# Mutations in a nanobody modelled against an HPr family phosphocarrier protein

Target, an HPr family phosphocarrier protein from Eubacteriales: MIVKPITFPNHQPLNRTLAAQVVQTASRFDARVMIRRHQKVVNAKSMLGLLSLDADEQNEMFLVCDGADEEAASAAVLPFFEA

Starting nanobody (VHH): QVQLQESGGGLVQAGGSLRLSCAASGGVSSIELMAWFRQAPGKAREFAAGIIIRLGLEDYEDSVKGRFTISRDNAKNTMYLQMNSLKPEDTAVYYCAATATNSKTYKIEESSFGYWGKGTQVTVSS

Modelled complex:
Amino acid sequence: MIVKPITFPNHQPLNRTLAAQVVQTASRFDARVMIRRHQKVVNAKSMLGLLSLDADEQNEMFLVCDGADEEAASAAVLPFFEA
Amino acid sequence: QVQLQESGGGLVQAGGSLRLSCAASGGVSSIELMAWFRQAPGKAREFAAGIIIRLGLEDYEDSVKGRFTISRDNAKNTMYLQMNSLKPEDTAVYYCAATATNSKTYKIEESSFGYWGKGTQVTVSS
């Protein structure tokens, strides 16, 4: 399991274009790819999951990757958030 | 400077339960990640369960998932491993491990841990 802190680009929730890119990228890996904020956990391989994430300035957000290819999954998905 | 001491090991029949404790002392306020590892006779030490303390995020090796539960008492700086439905294959020395980091990035693997207890023996008879 790899856990890294992330933020929304420009402090705004993912738009549909960016969410689709995250889904496409995350779906290339066997690892579970999740975004956790407090007690909310969403599947980064799901458009509905990603679009349910609001701008929440009070809670830290984390990328969680768990599986045999977790390092590759983390490295591929992380850039969508740190920019 | 962090010192870890395990307790709660022993002999139990298959299907039984044990609760292991790991008491931490020293620089305990800096501990971010704690885990249980186990080493069966003639085998390499393997990850069993871990917890990222600040997040309350738990991770389990597949063979113990659903049977083992990790928890922590922050006031006592003590981590617990509740082991239910024990099998002879669970027979091992169980080690408590910890790392102190101020990074919010975590990777749960043996090389991540700088502090180790001496281990406690768990024996499950058939």
């Amino acid at each position: 399991m790899i856990v890294k802190p992330i933020t929304f680009p420009n402090h705004q929730p993912l738009n549909r274009t960016l969410a689709a890119q995250v889904v496409q990228t995350a779906s290339r890996f066997d690892a579970r790819v999740m975004i956790r904020r407090h007690q909310k956990v969403v599947n980064a391989k799901s458009m509905l999951g990603l679009l349910s994430l609001d701008a929440d300035e009070q809670n830290e957000m984390f990328l969680v990757c768990d599986g045999a290819d977790e390092e590759a999954a983390s490295a591929a998905v992380l850039p969508f958030f740190e920019a | 400077q962090v010192q870890l001491q395990e307790s709660g090991g022993g002999l139990v029949q298959a299907g039984g339960s044990l609760r292991l404790s790991c008491a931490a002392s020293g620089g305990v306020s800096s501990i971010e990640l704690m885990a249980w590892f186990r080493q069966a006779p003639g085998k390499a030490r393997e990850f069993a369960a871990g917890i990222i303390i600040r997040l309350g995020l738990e991770d389990y090796e597949d063979s113990v998932k659903g049977r083992f539960t990790i928890s922590r008492d922050n006031a006592k700086n003590t981590m617990y491993l509740q082991m239910n439905s024990l099998k002879p294959e669970d027979t091992a020395v169980y080690y408590c491990a910890a790392t102190a980091t101020n990074s919010k990035t975590y990777k749960i693997e043996e090389s991540s841990f700088g502090y180790w207890g001496k281990g406690t023996q768990v024996t499950v008879s058939s």

The site lies mainly on the target's strands, at Ile2, Val3, Lys4, Pro5, Arg36, Phe62, Val64 and Asp66. It extends to Met1 and Glu60 in loops and to the helical Glu70 and Glu71. Numbering is sequential along each chain and follows no antibody scheme.

In the nanobody's CDR2, Ile52 rests on target Val3, Leu55 on Phe62, Leu57 on Arg36 and Asp59 on Met1, while Arg54 forms a salt bridge with Glu60. In CDR3, Tyr106 and Ile108 make backbone hydrogen bonds with target Val3 and Met1, and Lys104 and Lys107 pair with Glu60 and Glu71.

All structures and binding effects described here, however plausible, are computed and not measured. Each candidate is built from the working design, the best so far, and compared with it. Mutations are always in the nanobody.

## Glu58 to Phe

Changing Glu58 to Phe in CDR2 is expected to make little difference. The glutamate only grazes target Met1, so there is little contact to lose. The candidate has no reliable pose, leaving the ring's role uncertain, and Glu58 stays.

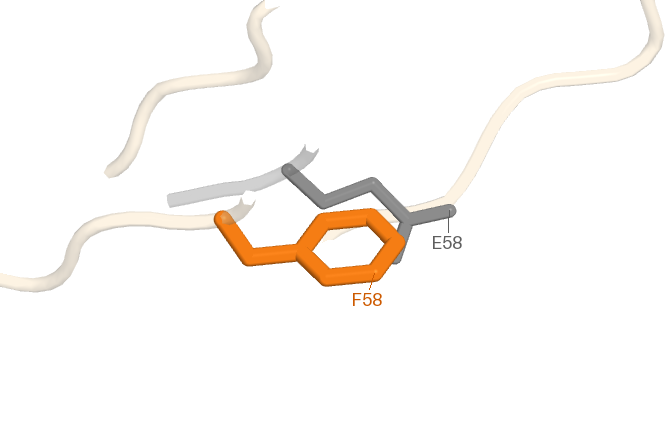
Glu58 to Phe, with the old side chain in gray and the new one in orange; target residues, blue in the close-ups, are too distant to appear here. The close-ups each come from a single predicted structure, whose polar contacts are dashed; the description keeps to bonds found in a majority of the models.

## Ile52 to Leu

The calculation disfavors Ile52 to Leu. This CDR2 isoleucine lies against target Val3, and the leucine candidate cannot be placed with confidence. The two side chains are equally large and nonpolar, so the different branching may be responsible.

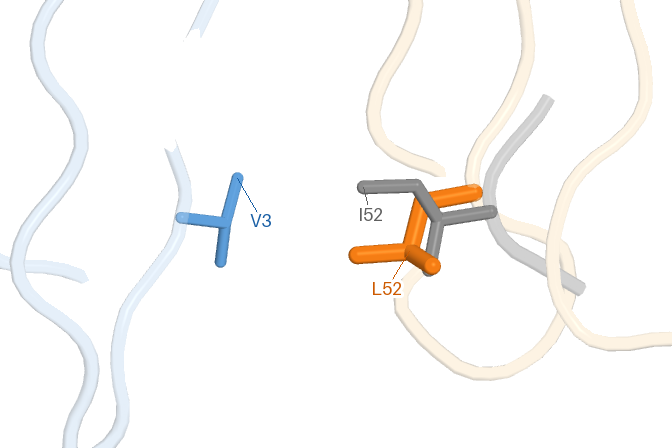
Ile52 to Leu, with target Val3.

## Thr99 to Asp and Ile108 to Ser

Together, Thr99 to Asp and Ile108 to Ser in CDR3 are expected to help greatly. Position 99 has no lasting target contact before or after. Ser108 keeps the backbone pairing with target Met1 and adds a hydrogen bond to that residue's backbone, presumably through its hydroxyl. Nanobody Tyr106 now also packs against Met1, although Lys107 comes near the like-charged target Lys4.

A closer fit around Met1 could explain the gain, but neither mutation is tested alone. Both enter the working design.

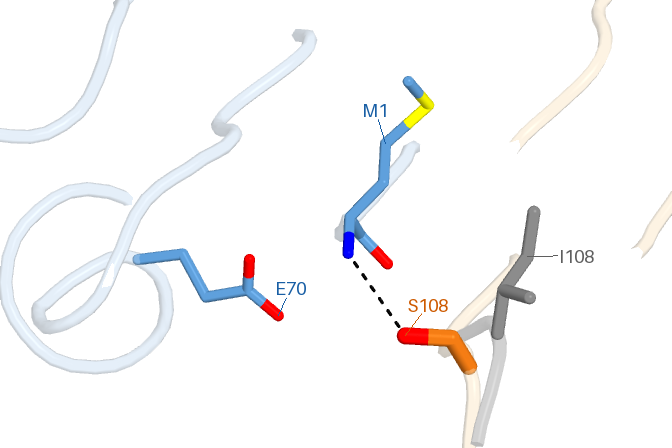
Ile108 to Ser, with target Met1 and Glu70.

## Arg54 to His and Lys104 to Leu

With Arg54 changed to His and Lys104 to Leu, the nanobody is less likely to bind, by the model. Both original residues form salt bridges with target Glu60, and Lys104 also packs against Pro5. His54 makes no persistent contact, while Leu104 only brushes Val3, Pro5, Glu60 and Phe62. Leaving Glu60 without a partner, with little packing in return, plausibly accounts for the loss.

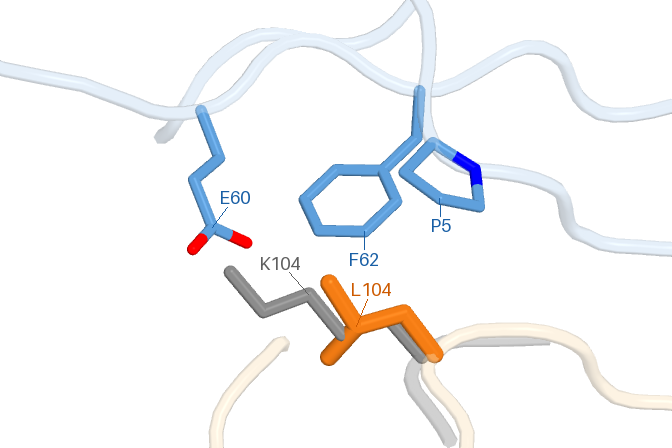
Lys104 to Leu, with target Pro5, Glu60 and Phe62.

## Arg54 to Gln, Asp59 to Glu and Tyr106 to Asp

The combination of Arg54 to Gln, Asp59 to Glu and Tyr106 to Asp is strongly disfavored by the calculation, and no dependable pose emerges. Gln54 lacks the charge that paired with target Glu60, and Glu59 lengthens an acid already near target Asp66. Asp106 puts a charge where a ring covered the nonpolar Met1 and Val3. Any of these could contribute.

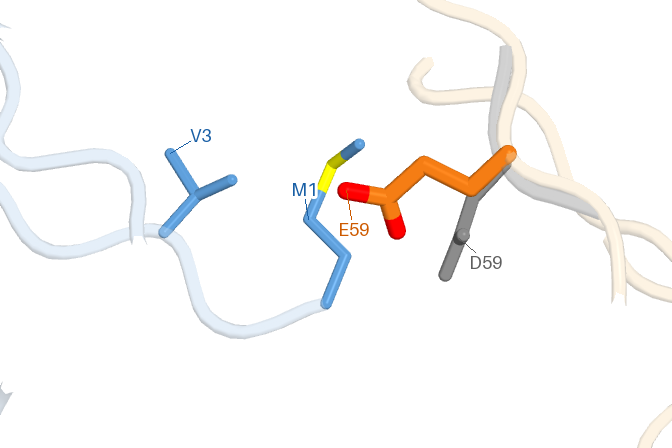
Asp59 to Glu, laid onto the working design's pose, with target Met1 and Val3.

## Tyr106 to Phe

On its own, Tyr106 to Phe is expected to hurt badly. The tyrosine packs against target Met1 and Val3 and pairs with the Val3 backbone, whereas the phenylalanine candidate has no trustworthy pose. Only the hydroxyl is removed, which suggests that it matters, but the contacts show no hydrogen bond from it and do not explain so large an effect.

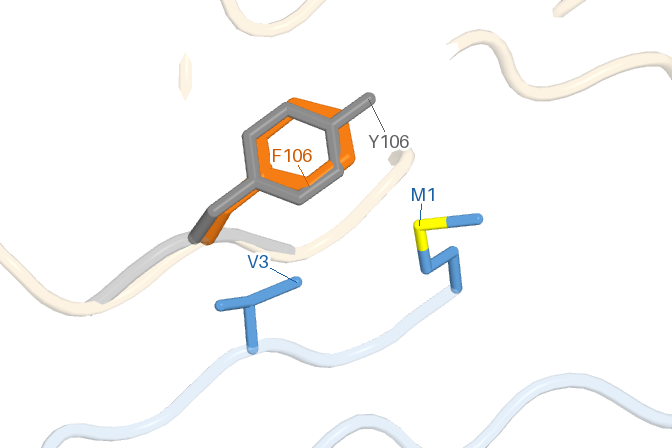
Tyr106 to Phe, with target Met1 and Val3.

## Leu57 to Thr and Tyr106 to Phe

Pairing Leu57 to Thr with Tyr106 to Phe makes binding much less likely, by the model. Leu57 lies against target Met1 and Arg36, and a shorter, more polar threonine might cover them poorly. No pose is secure enough to check this. Because Phe106 alone gives a large predicted loss, the effect of Thr57 remains unknown.

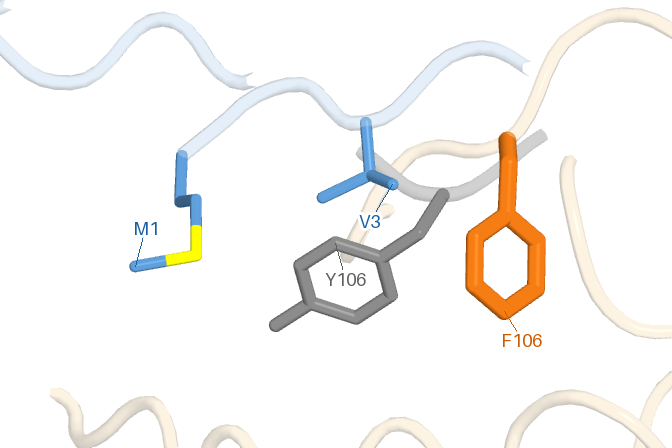
Tyr106 to Phe in the candidate that also carries Thr57, with target Met1 and Val3.

## Tyr106 to Lys, Ser108 to Ala and Glu109 to Asn

The calculation strongly disfavors Tyr106 to Lys combined with Ser108 to Ala and Glu109 to Asn, and leaves the pose unresolved. Lys106 replaces the ring over target Met1 and Val3 with a flexible, charged chain, and Ala108 has no hydroxyl to offer Met1. Asn109 removes a negative charge near target Glu71, but any benefit is hidden.

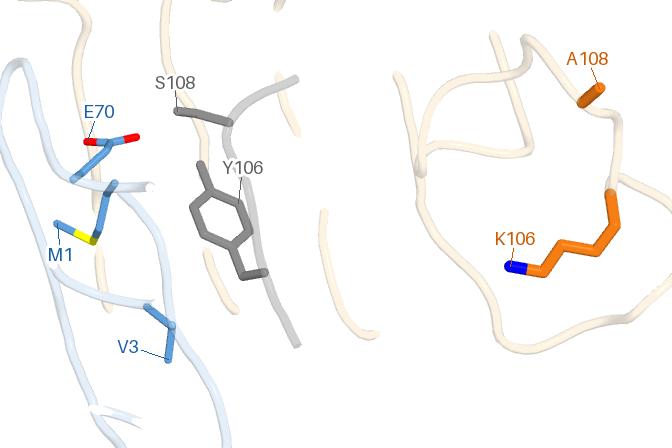
Ser108 to Ala and Tyr106 to Lys, laid onto the working design's pose, with target Met1, Val3 and Glu70.

## Leu57 to Tyr, Asp59 to Met and Tyr106 to Ile

A candidate carrying Leu57 to Tyr, Asp59 to Met and Tyr106 to Ile is far less likely to bind, by the model. All three original side chains touch target Met1, so its surroundings are extensively reshaped. The replacements can all pack against nonpolar groups, yet no reliable pose results, suggesting that hydrophobicity alone is insufficient.

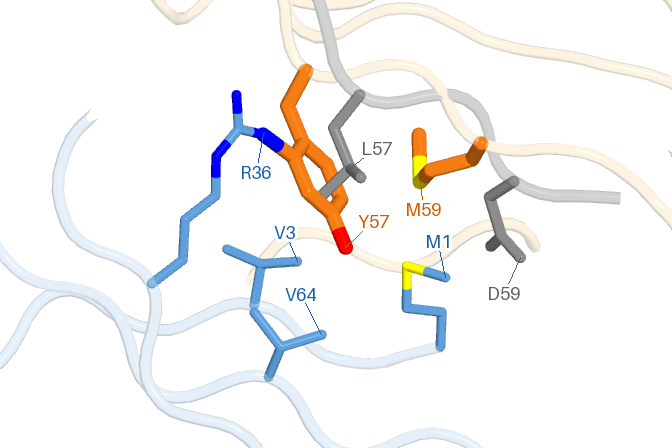
Leu57 to Tyr and Asp59 to Met, with target Met1, Val3, Arg36 and Val64.

## Thr105 to Gly and Tyr106 to Ser

Thr105 to Gly with Tyr106 to Ser is expected to hurt severely, and the model cannot settle on a pose. These CDR3 neighbors normally cover target Lys4, Val3 and Met1. Shrinking both probably removes much of that packing, and glycine may loosen the segment that pairs with the target's strand.

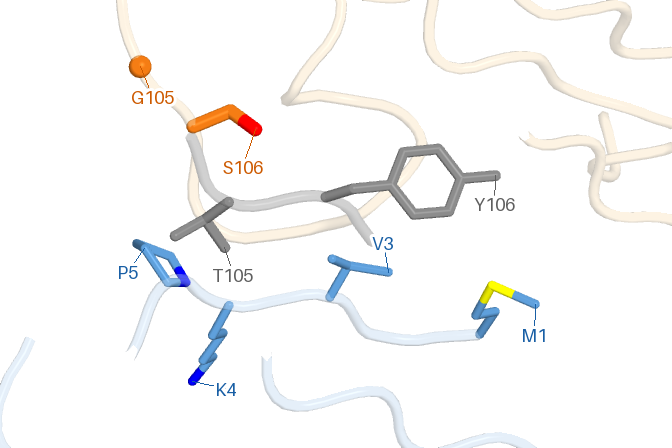
Tyr106 to Ser and Thr105 to Gly, laid onto the working design's pose, with target Met1, Val3, Lys4 and Pro5.

## Arg54 to Lys, Asp59 to Trp and Ser108 to Asp

Arg54 to Lys, Asp59 to Trp and Ser108 to Asp are together heavily disfavored by the calculation. Lysine preserves the charge that paired with target Glu60. Tryptophan, however, adds considerable bulk beside target Met1, and Asp108 brings an acid toward the region of Asp66 and Glu70. Without a reliable pose, crowding and repulsion remain conjectures.

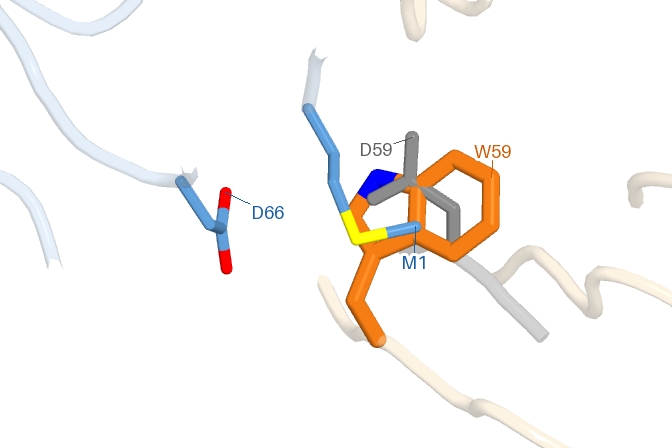
Asp59 to Trp, with target Met1 and Asp66.

## Lys104 to Gln, Tyr106 to Phe and Ser108 to Thr

By the model, Lys104 to Gln, Tyr106 to Phe and Ser108 to Thr leave the nanobody less likely to bind. Gln104 still touches target Pro5 but loses the Glu60 salt bridge. Phe106 retains its packing and backbone bond with Val3 but no longer covers Met1, while Thr108 reproduces the serine's hydrogen bonds.

The lost contacts offer a reasonable explanation. They do not reveal why this candidate holds a pose when Phe106 alone does not.

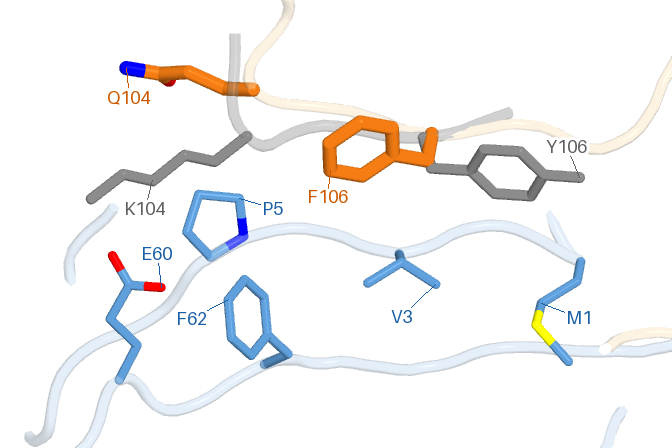
Lys104 to Gln and Tyr106 to Phe, with target Met1, Val3, Pro5, Glu60 and Phe62.

## Arg54 to Phe

The single mutation Arg54 to Phe is strongly favored by the calculation. It trades a salt bridge with target Glu60 for packing against Val3 and Phe62. Nanobody Lys104 still pairs with Glu60, and its packing shifts from Pro5 to Phe62. Ile52 largely withdraws from Val3, and Leu55 loses its backbone hydrogen bond to target Arg36.

Covering this nonpolar patch appears to outweigh those losses. The smaller, more polar His54 tried earlier makes no such contact. Phe54 joins the working design.

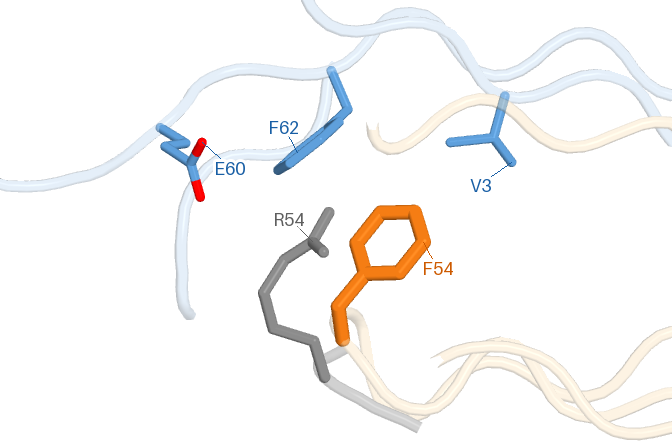
Arg54 to Phe, with target Val3, Glu60 and Phe62.

## Ile52 to Val, Asp59 to Glu and Tyr106 to Leu

Combining Ile52 to Val, Asp59 to Glu and Tyr106 to Leu is expected to hurt greatly, with no convincing pose. Ile52 is now marginal to the interface, but Asp59 hydrogen-bonds to the target Met1 backbone, an arrangement that a longer acid might disturb. Leu106 also removes the ring from Met1 and Val3. The contributions cannot be separated.

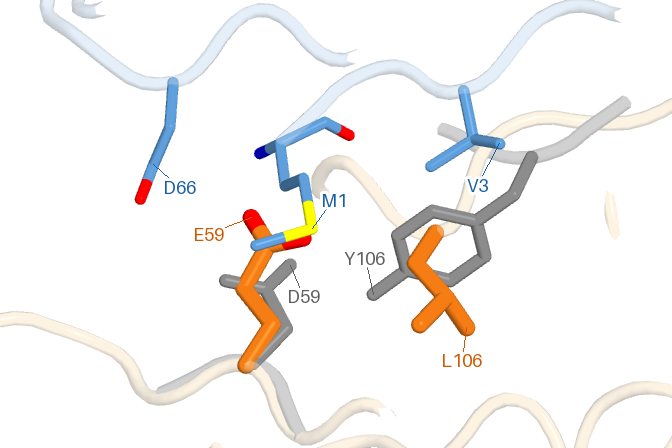
Tyr106 to Leu and Asp59 to Glu, laid onto the working design's pose, with target Met1, Val3 and Asp66.

## Glu58 to Thr

The calculation is essentially indifferent to Glu58 to Thr. Both side chains make only glancing contact with target Met1. As with the earlier phenylalanine, the result suggests a peripheral position, and the working design keeps Glu58.

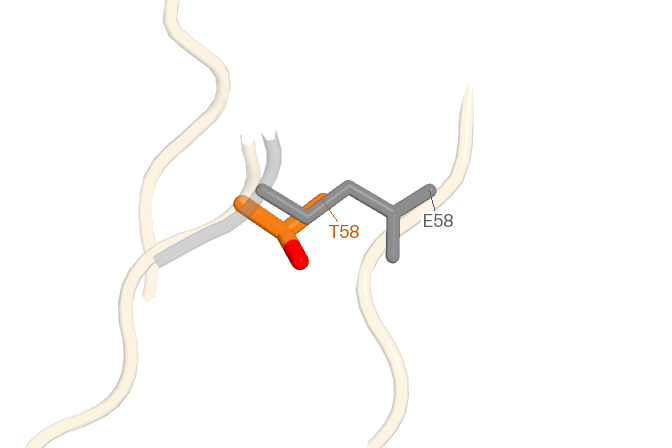
Glu58 to Thr, with no target residue near enough to be drawn.

## Leu57 to Tyr, Thr105 to Ala and Ser108 to Thr

With Leu57 to Tyr, Thr105 to Ala and Ser108 to Thr, binding is much less likely, by the model, and the pose is uncertain. Tyr57 may be too bulky against target Arg36, and Ala105 offers less surface to Lys4. Thr108 preserved the Met1 hydrogen bonds in an earlier candidate, making it a less obvious cause.

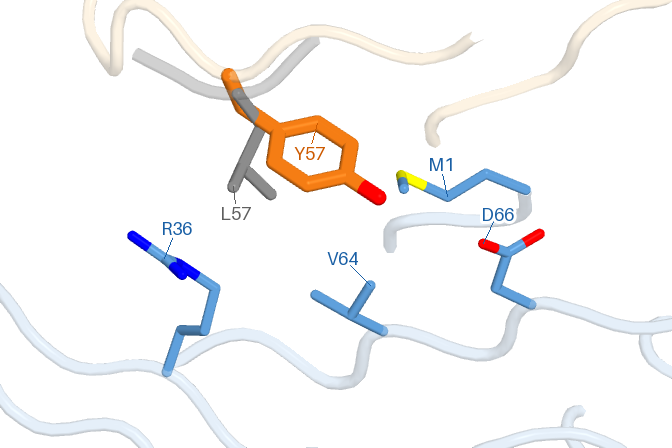
Leu57 to Tyr, laid onto the working design's pose, with target Met1, Arg36, Val64 and Asp66.

## Thr101 to Ser, Ser108 to Arg and Glu109 to Ser

The CDR3 mutations Thr101 to Ser, Ser108 to Arg and Glu109 to Ser are jointly expected to help. Position 101 makes no steady target contact in either form. Arg108 gives up the hydrogen bonds to target Met1 and only skims Met1, Asp66 and Glu70, while Ser109 removes the like charge near Glu71. Nanobody Leu57 regains its packing on Met1, and Lys104 on Pro5.

A more positive loop may suit this acidic edge, although Arg108 forms no salt bridge and no mutation can be credited individually. All three pass into the working design.

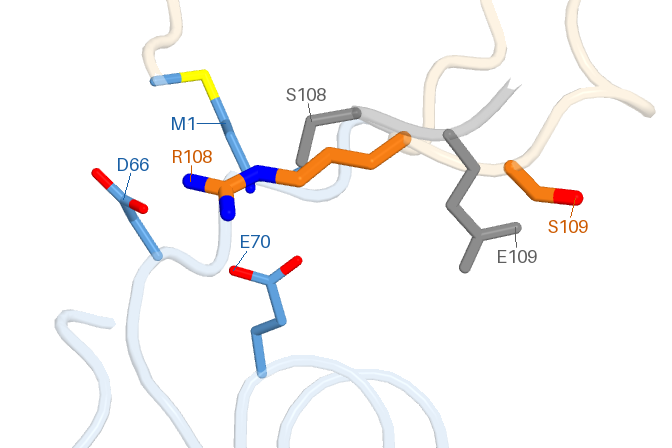
Ser108 to Arg and Glu109 to Ser, with target Met1, Asp66 and Glu70.

## Leu33 to Met, Lys104 to Phe and Arg108 to Ser

Taken together, Leu33 to Met, Lys104 to Phe and Arg108 to Ser are disfavored by the calculation. Position 33, in CDR1, makes no sustained target contact. Phe104 loses the salt bridge with target Glu60 and meets Pro5 and Phe62 only lightly. Ser108 restores the Met1 hydrogen bonds and Leu55 packs against Arg36, but Leu57 leaves Met1. The missing salt bridge is a plausible cause, though it is not isolated.

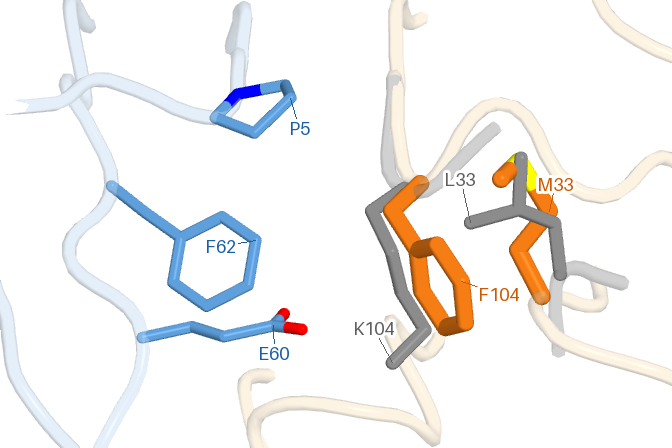
Lys104 to Phe and Leu33 to Met, with target Pro5, Glu60 and Phe62.

## Lys104 to Leu and Tyr106 to Met

Lys104 to Leu alongside Tyr106 to Met is expected to do substantial harm, and yields no reliable pose. Leucine cannot pair with the charge of target Glu60, and flexible methionine probably substitutes poorly for the ring over Met1 and Val3. The working design is unchanged.

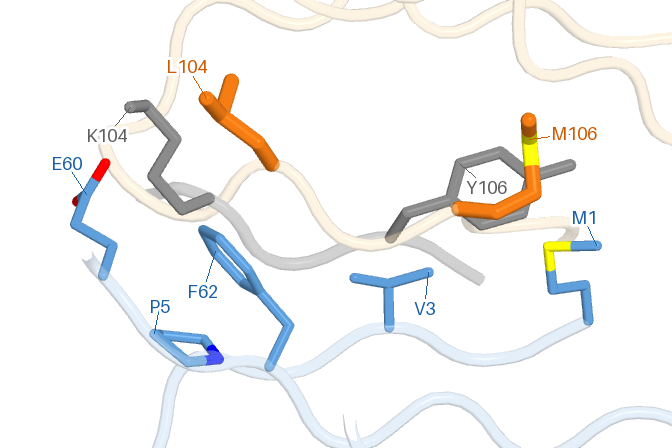
Lys104 to Leu and Tyr106 to Met, laid onto the working design's pose, with target Met1, Val3, Pro5, Glu60 and Phe62.

## Final design

The best design overall carries Arg54 to Phe, Thr99 to Asp, Thr101 to Ser, Ile108 to Arg and Glu109 to Ser. The calculation strongly favors it over the starting nanobody and models its interface with confidence.

Final sequence: QVQLQESGGGLVQAGGSLRLSCAASGGVSSIELMAWFRQAPGKAREFAAGIIIFLGLEDYEDSVKGRFTISRDNAKNTMYLQMNSLKPEDTAVYYCAADASNSKTYKRSESSFGYWGKGTQVTVSS

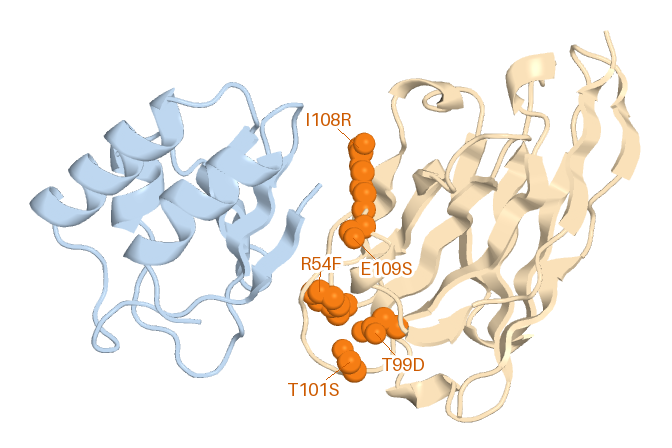
The whole final complex, with the target in pale blue, the nanobody in pale orange and side chains that differ from the start as orange spheres.

## What the predictions favor at this site

The predictions favor nonpolar cover over target Met1, Val3 and Phe62, flanked by lysines facing Glu60 and Glu71. In CDR2, nanobody Phe54 and Leu55 cover Val3 and Phe62, and Phe54 is the only predicted gain traced to a single mutation. Leu57 packs against Met1 and Arg36, and the short Asp59 hydrogen-bonds to Met1 despite the nearby Asp66.

In CDR3, the model prefers tyrosine at 106, covering target Met1 and Val3 and pairing with the Val3 backbone. Every candidate that replaces it is disfavored, even with phenylalanine. Lys104 supplies both packing and the Glu60 salt bridge, Thr105 rests on Lys4, and Lys107 pairs with Glu71. Serine and arginine at 108 each appear in a favored combination, the latter with a neutral residue at 109, while position 58 seems to matter little.

The predictions argue against replacing Tyr106 and, in the starting context, against leucine at 52. They also caution against removing the charge at 104, resizing Leu57 or Asp59, and shrinking Thr105, although those changes are tested only alongside others.